Biochemist: The target is a DUF7884 domain-containing protein from Bacteria candidate phyla, possibly just one domain: MGISAQRAVPILRRLFGHLPSGVAFRLWDGAPVTLGAGAPACTVVLHRPETFSRLVRDPSPLNFAEAYVEGDIDIEGDLFAAMRLANSIEDLRVSFVDRVRILLALVRG

The starting binder is a nanobody, numbered sequentially along its chain: EVQLVESGGGLVQAGESLRLSCAASGSTGIILFTGWYRQPPGKQREGVAAINFRGSTSYAESVKGRFAISKANAKNTVYLQMNSLRPEDTAVYYCKVFISPRFYWGQGTQVTVSS

Here is the predicted structure of the unmutated complex.
Amino acid sequence: MGISAQRAVPILRRLFGHLPSGVAFRLWDGAPVTLGAGAPACTVVLHRPETFSRLVRDPSPLNFAEAYVEGDIDIEGDLFAAMRLANSIEDLRVSFVDRVRILLALVRG
Amino acid sequence: EVQLVESGGGLVQAGESLRLSCAASGSTGIILFTGWYRQPPGKQREGVAAINFRGSTSYAESVKGRFAISKANAKNTVYLQMNSLRPEDTAVYYCKVFISPRFYWGQGTQVTVSS
Repeated sequence: MGISAQRAVPILRRLFGHLPSGVAFRLWDGAPVTLGAGAPACTVVLHRPETFSRLVRDPSPLNFAEAYVEGDIDIEGDLFAAMRLANSIEDLRVSFVDRVRILLALVRG
Repeated sequence: EVQLVESGGGLVQAGESLRLSCAASGSTGIILFTGWYRQPPGKQREGVAAINFRGSTSYAESVKGRFAISKANAKNTVYLQMNSLRPEDTAVYYCKVFISPRFYWGQGTQVTVSS
């Protein structure tokens, strides 16, 4: 049993809510989530809560690339937007306190 | 270390075709995305066509129906077929690849389309 989609939304907002460009997610329960300031041009599809937990626990470009290649996540929409999003993920600033809060949210799940 | 070699540019007349190639060497990783970008004289670089490792494509509106991106995985090469060329397609064309965790740019190839 992984984290519920409802509990994943606040974590996504902490990670991506401050981006100047918009990003959309579709969670494993089908729920759409739109974050960031602009209109999203691509959607990140998260198929399983276990994949989400693994990615937020260790948010590295290698971990995201492996999930994408294995089909655990999908990216839909404009490929140029997807490349810009990939760049933004590498530049995410997550404080130590926020990382602890995210890890605690995953455990309480 | 990854090196990108673009080729296929040149001078052609309007209505003619060119095929650009972007070959990646020195890579041990999977190319997840390849995009062709162009920079017209005095303008900002803009996206033209992109393909991901699954074969899905995206095109700028100005080139749809005229340009086709494709890939040859065995050769680590991506192609841009440019048909029905117009003077406004004149630009330096660059390939950009994503091989996790990094992006790489080619050096660029000049395409000039005369009236």

How does it sit?

Structural biologist: Against a largely helical, hydrophobic surface. All structures and binding outcomes here are predicted from models, not measured. In CDR1, Leu32 and Phe33 cover target Ala65, Tyr68, Val69, Leu79, Ala82 and Met83. In CDR2, Ala50 and Ser58 rest on target Leu79 and Phe80, Asn52 hydrogen-bonds to target Tyr68, and Arg54 forms a salt bridge with target Asp74. CDR3 reaches target Met83 and Asn87. Each round is compared with the reference, the best design so far, initially this one.

Biochemist: Would Ser100Tyr with Pro101Gln in CDR3 hurt binding?

Structural biologist: No, likely no real effect. The old residues only graze the target around Pro61. Both replacements pack against target Leu62, but that extra contact apparently earns little, and the reference stays.

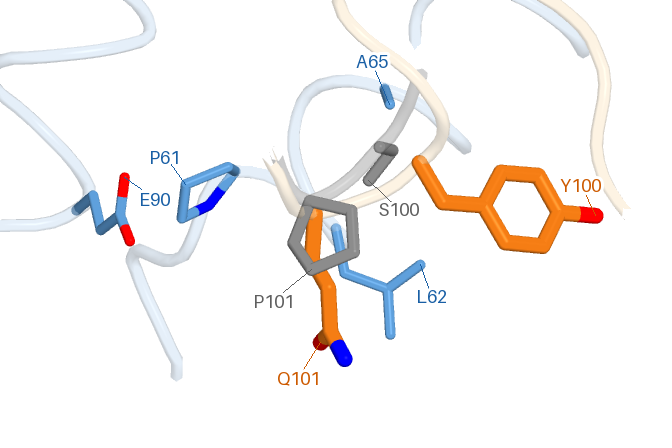
Ser100Tyr and Pro101Gln near target Pro61, Leu62, Ala65 and Glu90, with old side chains gray, new ones orange and target residues blue. Throughout, dashed lines are the polar contacts of just the one model drawn; the description keeps to bonds found in a majority of the models.

Biochemist: True or false: with Arg54Gly and Phe103Gln, the binder no longer binds as well as the reference.

Structural biologist: False; predicted binding is about equal, so neither is kept. Glycine gives up the salt bridge and a hydrogen bond to target Tyr68's backbone. In CDR3, glutamine trades packing on target Met83 and Asn87 for a hydrogen bond to Asn87. Losses and gains may offset each other.

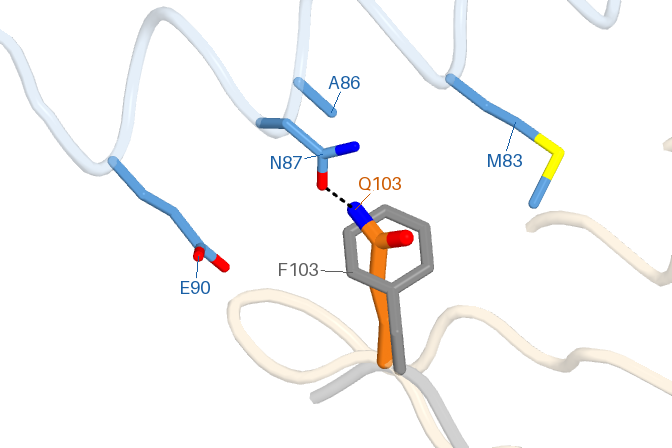
Phe103Gln beside target Met83, Ala86, Asn87 and Glu90.

Biochemist: Your verdict on Phe33Leu with Pro101Met: tighter, looser or the same?

Structural biologist: The same, as modelled. Leucine loses target Tyr68 but still covers Leu79, Ala82 and Met83, perhaps because it remains hydrophobic. Methionine adds packing on target Pro61 and Phe64. The reference is unchanged.

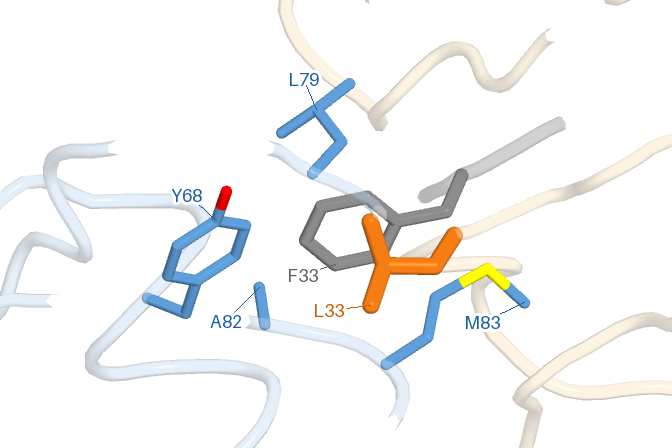
Phe33Leu among target Tyr68, Leu79, Ala82 and Met83.

Biochemist: Would Ile51Asp with Phe103Tyr weaken the hold?

Structural biologist: Yes, it's predicted to, and both are dropped. Tyrosine keeps phenylalanine's packing and adds a hydrogen bond to target Asn87, while CDR2 position 51 only brushes target Leu79 either way. The contacts don't explain the loss; possibly a charge replacing isoleucine unsettles the nanobody itself.

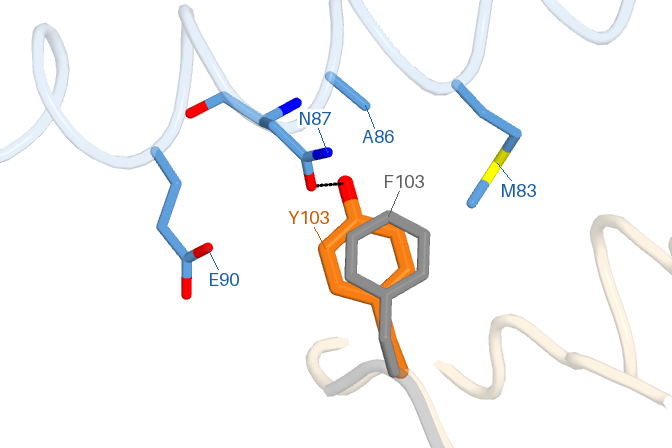
Phe103Tyr beside target Met83, Ala86, Asn87 and Glu90.

Biochemist: True or false: Pro101Gly alone binds less well than the reference.

Structural biologist: False; it's predicted to bind better and becomes the reference. Glycine, like proline, only skims target Pro61 and Glu90, now Leu62 too, and binder Phe33 loses its packing on target Leu79. With so little contact gained, I suspect backbone freedom lets CDR3 settle more comfortably.

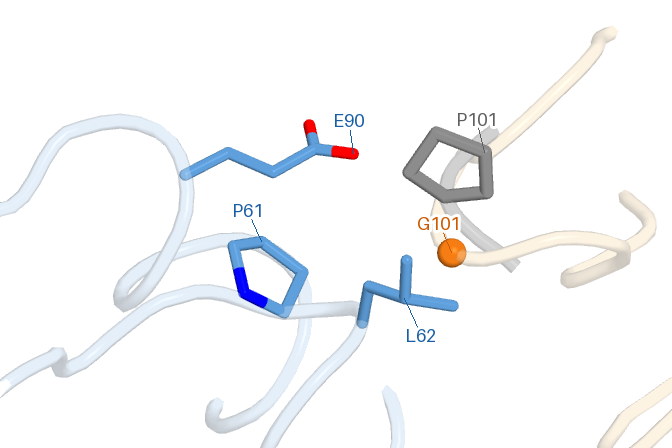
Pro101Gly near target Pro61, Leu62 and Glu90.

Biochemist: Tighter, looser or the same with Ile30Pro and Ser58Glu?

Structural biologist: Much looser, by prediction, so neither stays. Proline in CDR1 loses isoleucine's light touch on target Val69. Glutamate retains serine's packing and its hydrogen bond to target Leu79's backbone, but brings negative charge close to target Asp78. Repulsion is plausible, though proline may also contribute.

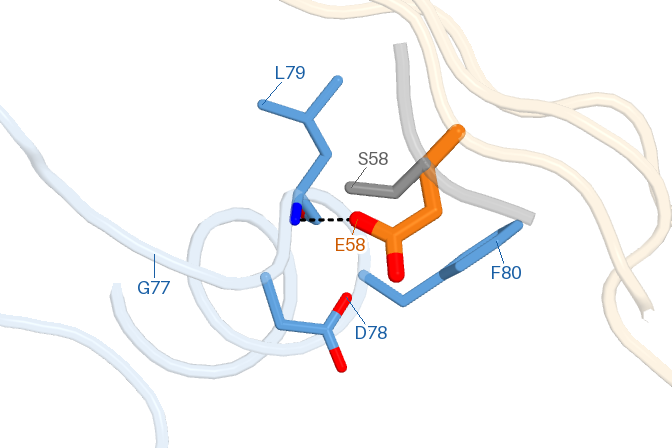
Ser58Glu beside target Gly77, Asp78, Leu79 and Phe80.

Biochemist: Would Ala50Tyr with Phe103Leu hurt?

Structural biologist: Yes, it's predicted to hurt badly, and the pair is discarded. No reliable bound arrangement emerges. In the reference, Ala50 lies against target Leu79 and Phe80, where a ring may not fit, and Phe103 covers target Met83, Ala86 and Asn87. Either substitution could be responsible.

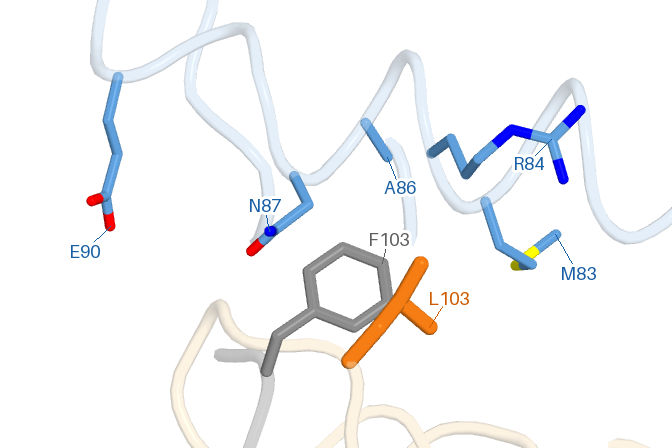
Phe103Leu beside target Met83, Arg84, Ala86, Asn87 and Glu90.

Biochemist: True or false: Gly29Ser with Phe98His binds less well.

Structural biologist: False; computed binding improves, and both enter the reference. CDR1 position 29 has no lasting target contact either way. In CDR3, Phe98's packing on target Pro61 gives way to histidine's glancing contact with Ala65 and Ala86. Elsewhere, binder Ile30 gains packing on target Val69, framework Tyr37 reaches target Met83, and binder Ser58 hydrogen-bonds to target Asp78. The benefit may therefore be indirect.

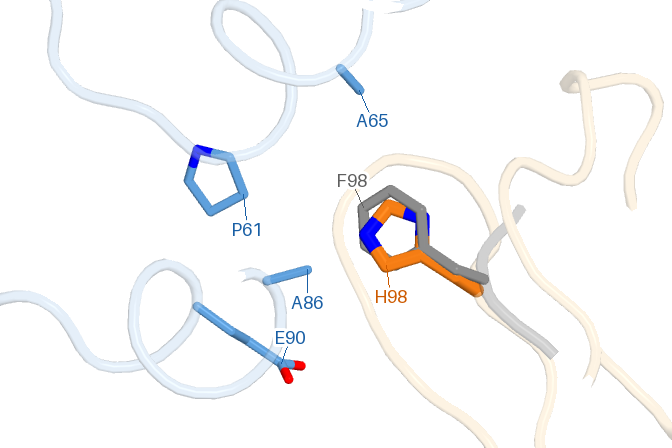
Phe98His near target Pro61, Ala65, Ala86 and Glu90.

Biochemist: Your verdict on Leu32Val with Ser56Glu?

Structural biologist: Tighter in the model, so both carry forward. The shorter valine keeps target Tyr68 and Val69 but releases Ala65. CDR2 position 56 hardly meets target Leu79 before or after, and binder Ser58 loses its bond to target Asp78. These contacts don't account for the gain or tell us which substitution supplies it.

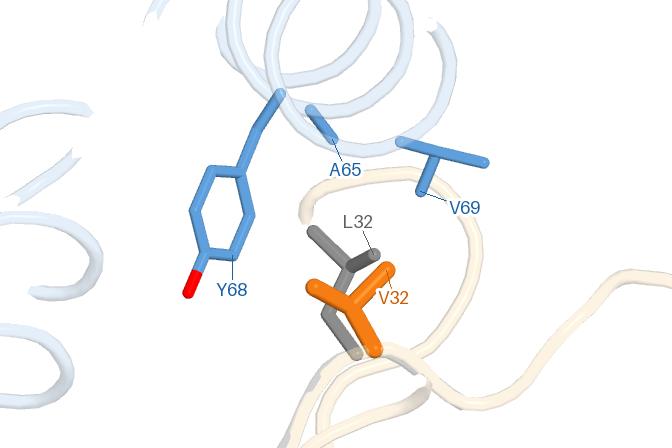
Leu32Val beside target Ala65, Tyr68 and Val69.

Biochemist: Would Phe33Ser with Ser58Ala harm binding?

Structural biologist: Yes, severely by prediction; the model finds no convincing placement, and the reference stands. Serine removes the ring covering target Tyr68, Ala82 and Met83, while alanine removes the hydroxyl beside target Leu79's backbone. Lost hydrophobic burial and lost hydrogen bonding could each matter.

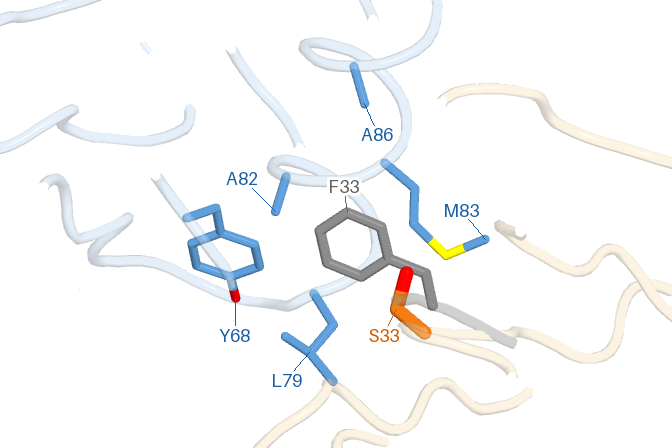
Phe33Ser, overlaid on the reference's pose, among target Tyr68, Leu79, Ala82, Met83 and Ala86.

Biochemist: True or false: Ala50Phe with Phe53Ile binds less well.

Structural biologist: True, far less well as predicted, with no dependable pose, so neither is adopted. A ring again replaces the methyl group facing target Leu79 and Phe80, suggesting crowding. But CDR2 also loses the Phe53 ring that rests on target Tyr68 and Val69, so the cause remains open.

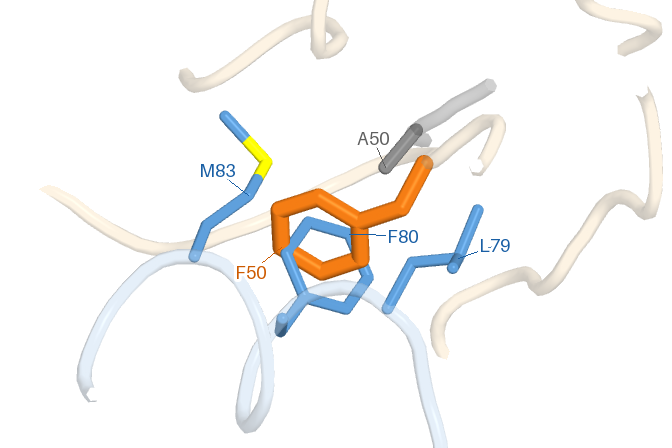
Ala50Phe, overlaid on the reference's pose, beside target Leu79, Phe80 and Met83.

Biochemist: Tighter, looser or the same with Gly101Lys?

Structural biologist: Looser, the prediction says, so glycine stays. Lysine still only grazes target Pro61, Leu62 and Glu90, forming no salt bridge, although binder Phe103 gains a backbone hydrogen bond to target Glu90. That fits the idea that this position benefits more from flexibility than from a side chain.

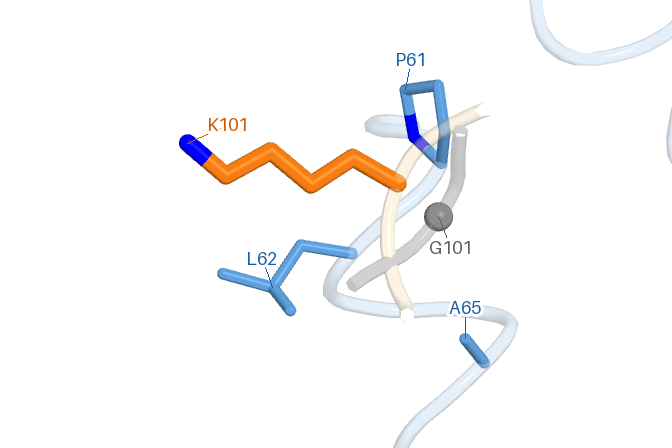
Gly101Lys near target Pro61, Leu62 and Ala65.

Biochemist: Would Arg54Lys with Ser58Lys hurt?

Structural biologist: Yes, a large loss is predicted, with no trustworthy pose, and both are dropped. Position 54 keeps the positive charge that pairs with target Asp74. Lysine at 58 might seem to complement target Asp78, but it is much longer than the serine tucked against target Leu79 and Phe80. Size may matter there more than charge.

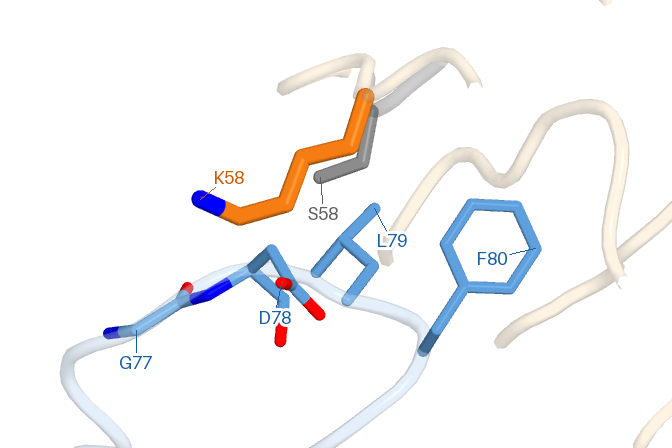
Ser58Lys, overlaid on the reference's pose, beside target Gly77, Asp78, Leu79 and Phe80.

Biochemist: True or false: His98Ile binds less well.

Structural biologist: True, as computed, so histidine remains. Where histidine brushes target Ala65 and Ala86, isoleucine packs on Met83. Binder Phe103 loses that methionine and gains target Glu90, while binder Ile30 and Val32 lose target Val69. The new hydrophobic contact seems to come at its neighbors' expense.

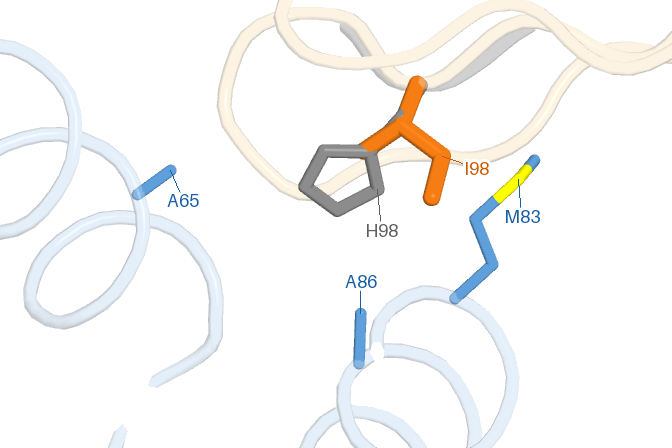
His98Ile near target Ala65, Met83 and Ala86.

Biochemist: Your verdict on Ala50Ile with Asn52Met?

Structural biologist: Far looser, in the model, and neither is kept. Isoleucine still meets target Leu79 and Phe80. Methionine packs on target Tyr68, Leu79 and Met83 but loses asparagine's hydrogen bond to Tyr68. Binder Arg54 gains hydrogen bonds to that tyrosine, yet binder Phe33 loses target Tyr68 and Ala82. The added bulk may dislodge that ring.

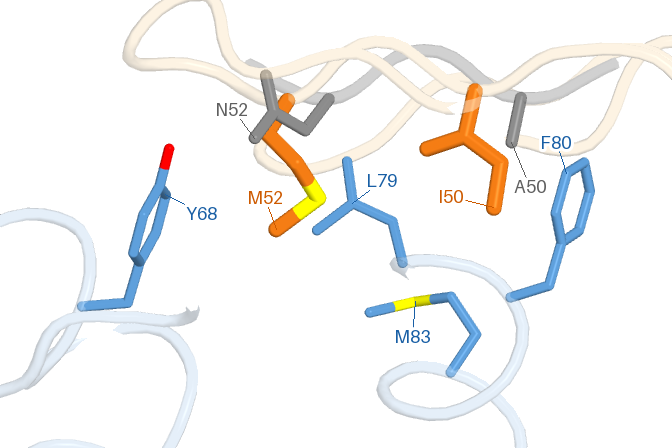
Ala50Ile and Asn52Met among target Tyr68, Leu79, Phe80 and Met83.

Biochemist: Would Ser58Leu alone hurt?

Structural biologist: Yes, it's predicted to hurt greatly, leaving no credible pose, so serine stays. This isolates the position. Leucine is bulkier, and its side chain cannot hydrogen-bond to target Leu79's backbone. Since glutamate, alanine and lysine also appear only in much poorer variants, I infer a need for something both small and polar.

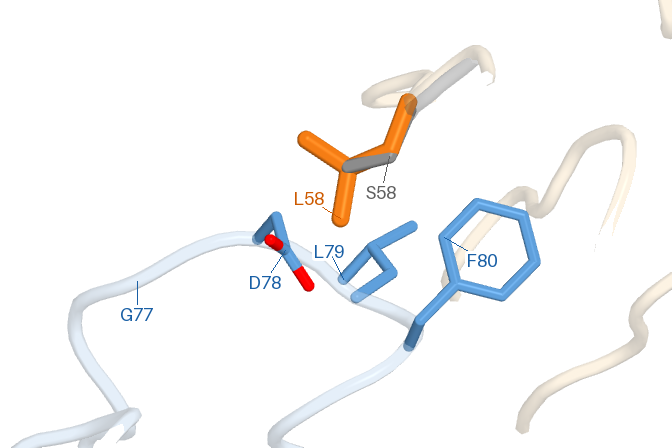
Ser58Leu, overlaid on the reference's pose, beside target Gly77, Asp78, Leu79 and Phe80.

Biochemist: True or false: Ala50Met with His98Phe binds less well.

Structural biologist: True; predicted binding falls and the reference holds. Methionine extends alanine's contacts to target Met83, perhaps accommodated by its flexibility. Phenylalanine packs on target Pro61, Ala65 and Ala86, more than histidine does, but binder Val32 loses target Val69. Again, extra packing doesn't mean a better fit.

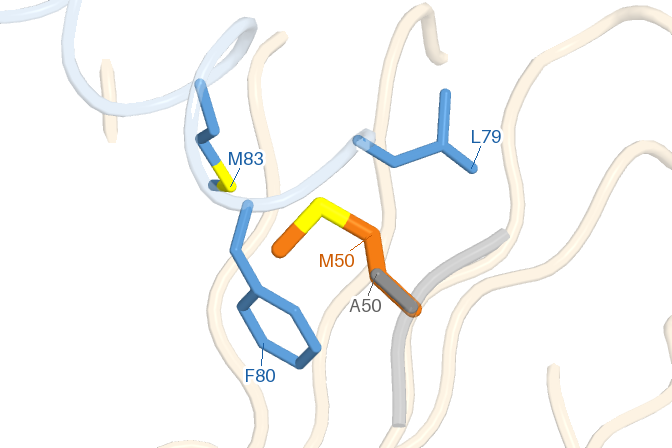
Ala50Met beside target Leu79, Phe80 and Met83.

Biochemist: Tighter, looser or the same with Ala50Phe by itself?

Structural biologist: Much looser by prediction, without a convincing pose, so alanine stays. This substitution alone is enough to cause the loss. Target Leu79 and Phe80 probably leave too little room, consistent with every larger residue tried here appearing in a poorer design.

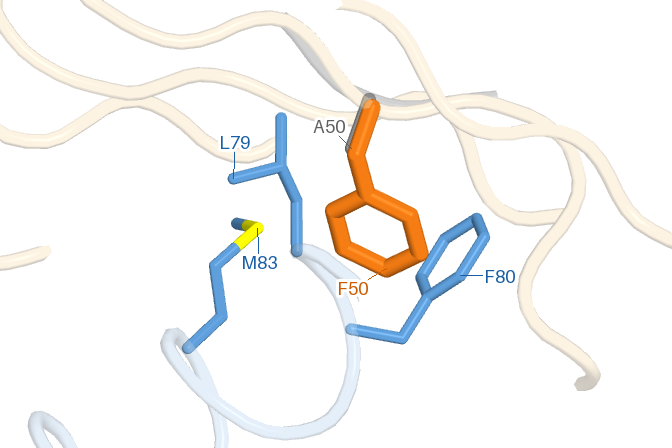
Ala50Phe, overlaid on the reference's pose, against target Leu79, Phe80 and Met83.

Biochemist: Which design is best overall?

Structural biologist: The one carrying Gly29Ser, Leu32Val, Ser56Glu, Phe98His and Pro101Gly. It has a confidently modelled interface and is predicted to bind far better than the starting nanobody: EVQLVESGGGLVQAGESLRLSCAASGSTSIIVFTGWYRQPPGKQREGVAAINFRGETSYAESVKGRFAISKANAKNTVYLQMNSLRPEDTAVYYCKVHISGRFYWGQGTQVTVSS

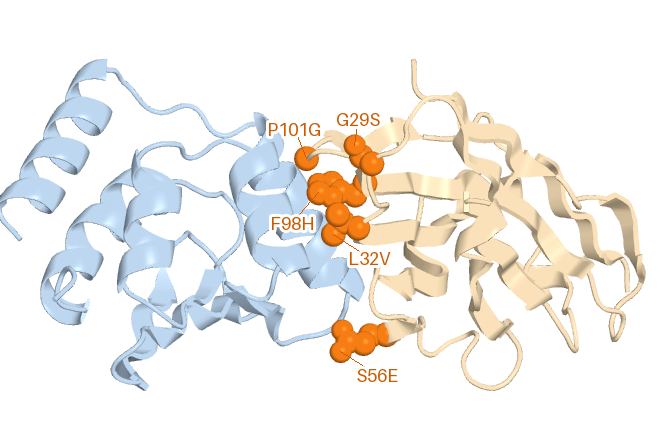
The whole final complex, target pale blue and binder pale orange, with side chains that differ from the start as orange spheres.

Biochemist: So what does this target want from a binder?

Structural biologist: The predictions favor a close fit against target Leu79 and Phe80, with tiny Ala50 and small, hydrogen-bonding Ser58. They favor hydrophobic cover for target Tyr68, Val69, Ala82 and Met83, supplied by binder Ile30, Val32, Phe33, Tyr37, Phe53 and Phe103. Polar contacts complete the interface: binder Asn52 to target Tyr68, Lys96 to target Asn87, and Arg54 to target Asp74, although that salt bridge may be dispensable. In CDR3, they prefer glycine at 101 and histidine over isoleucine at 98. They argue against bulk at 50 or 58, and against enlarging side chains merely to add contact. With less certainty, since the evidence comes from paired substitutions, avoid a small polar residue at 33 or negative charge at 58, beside target Asp78.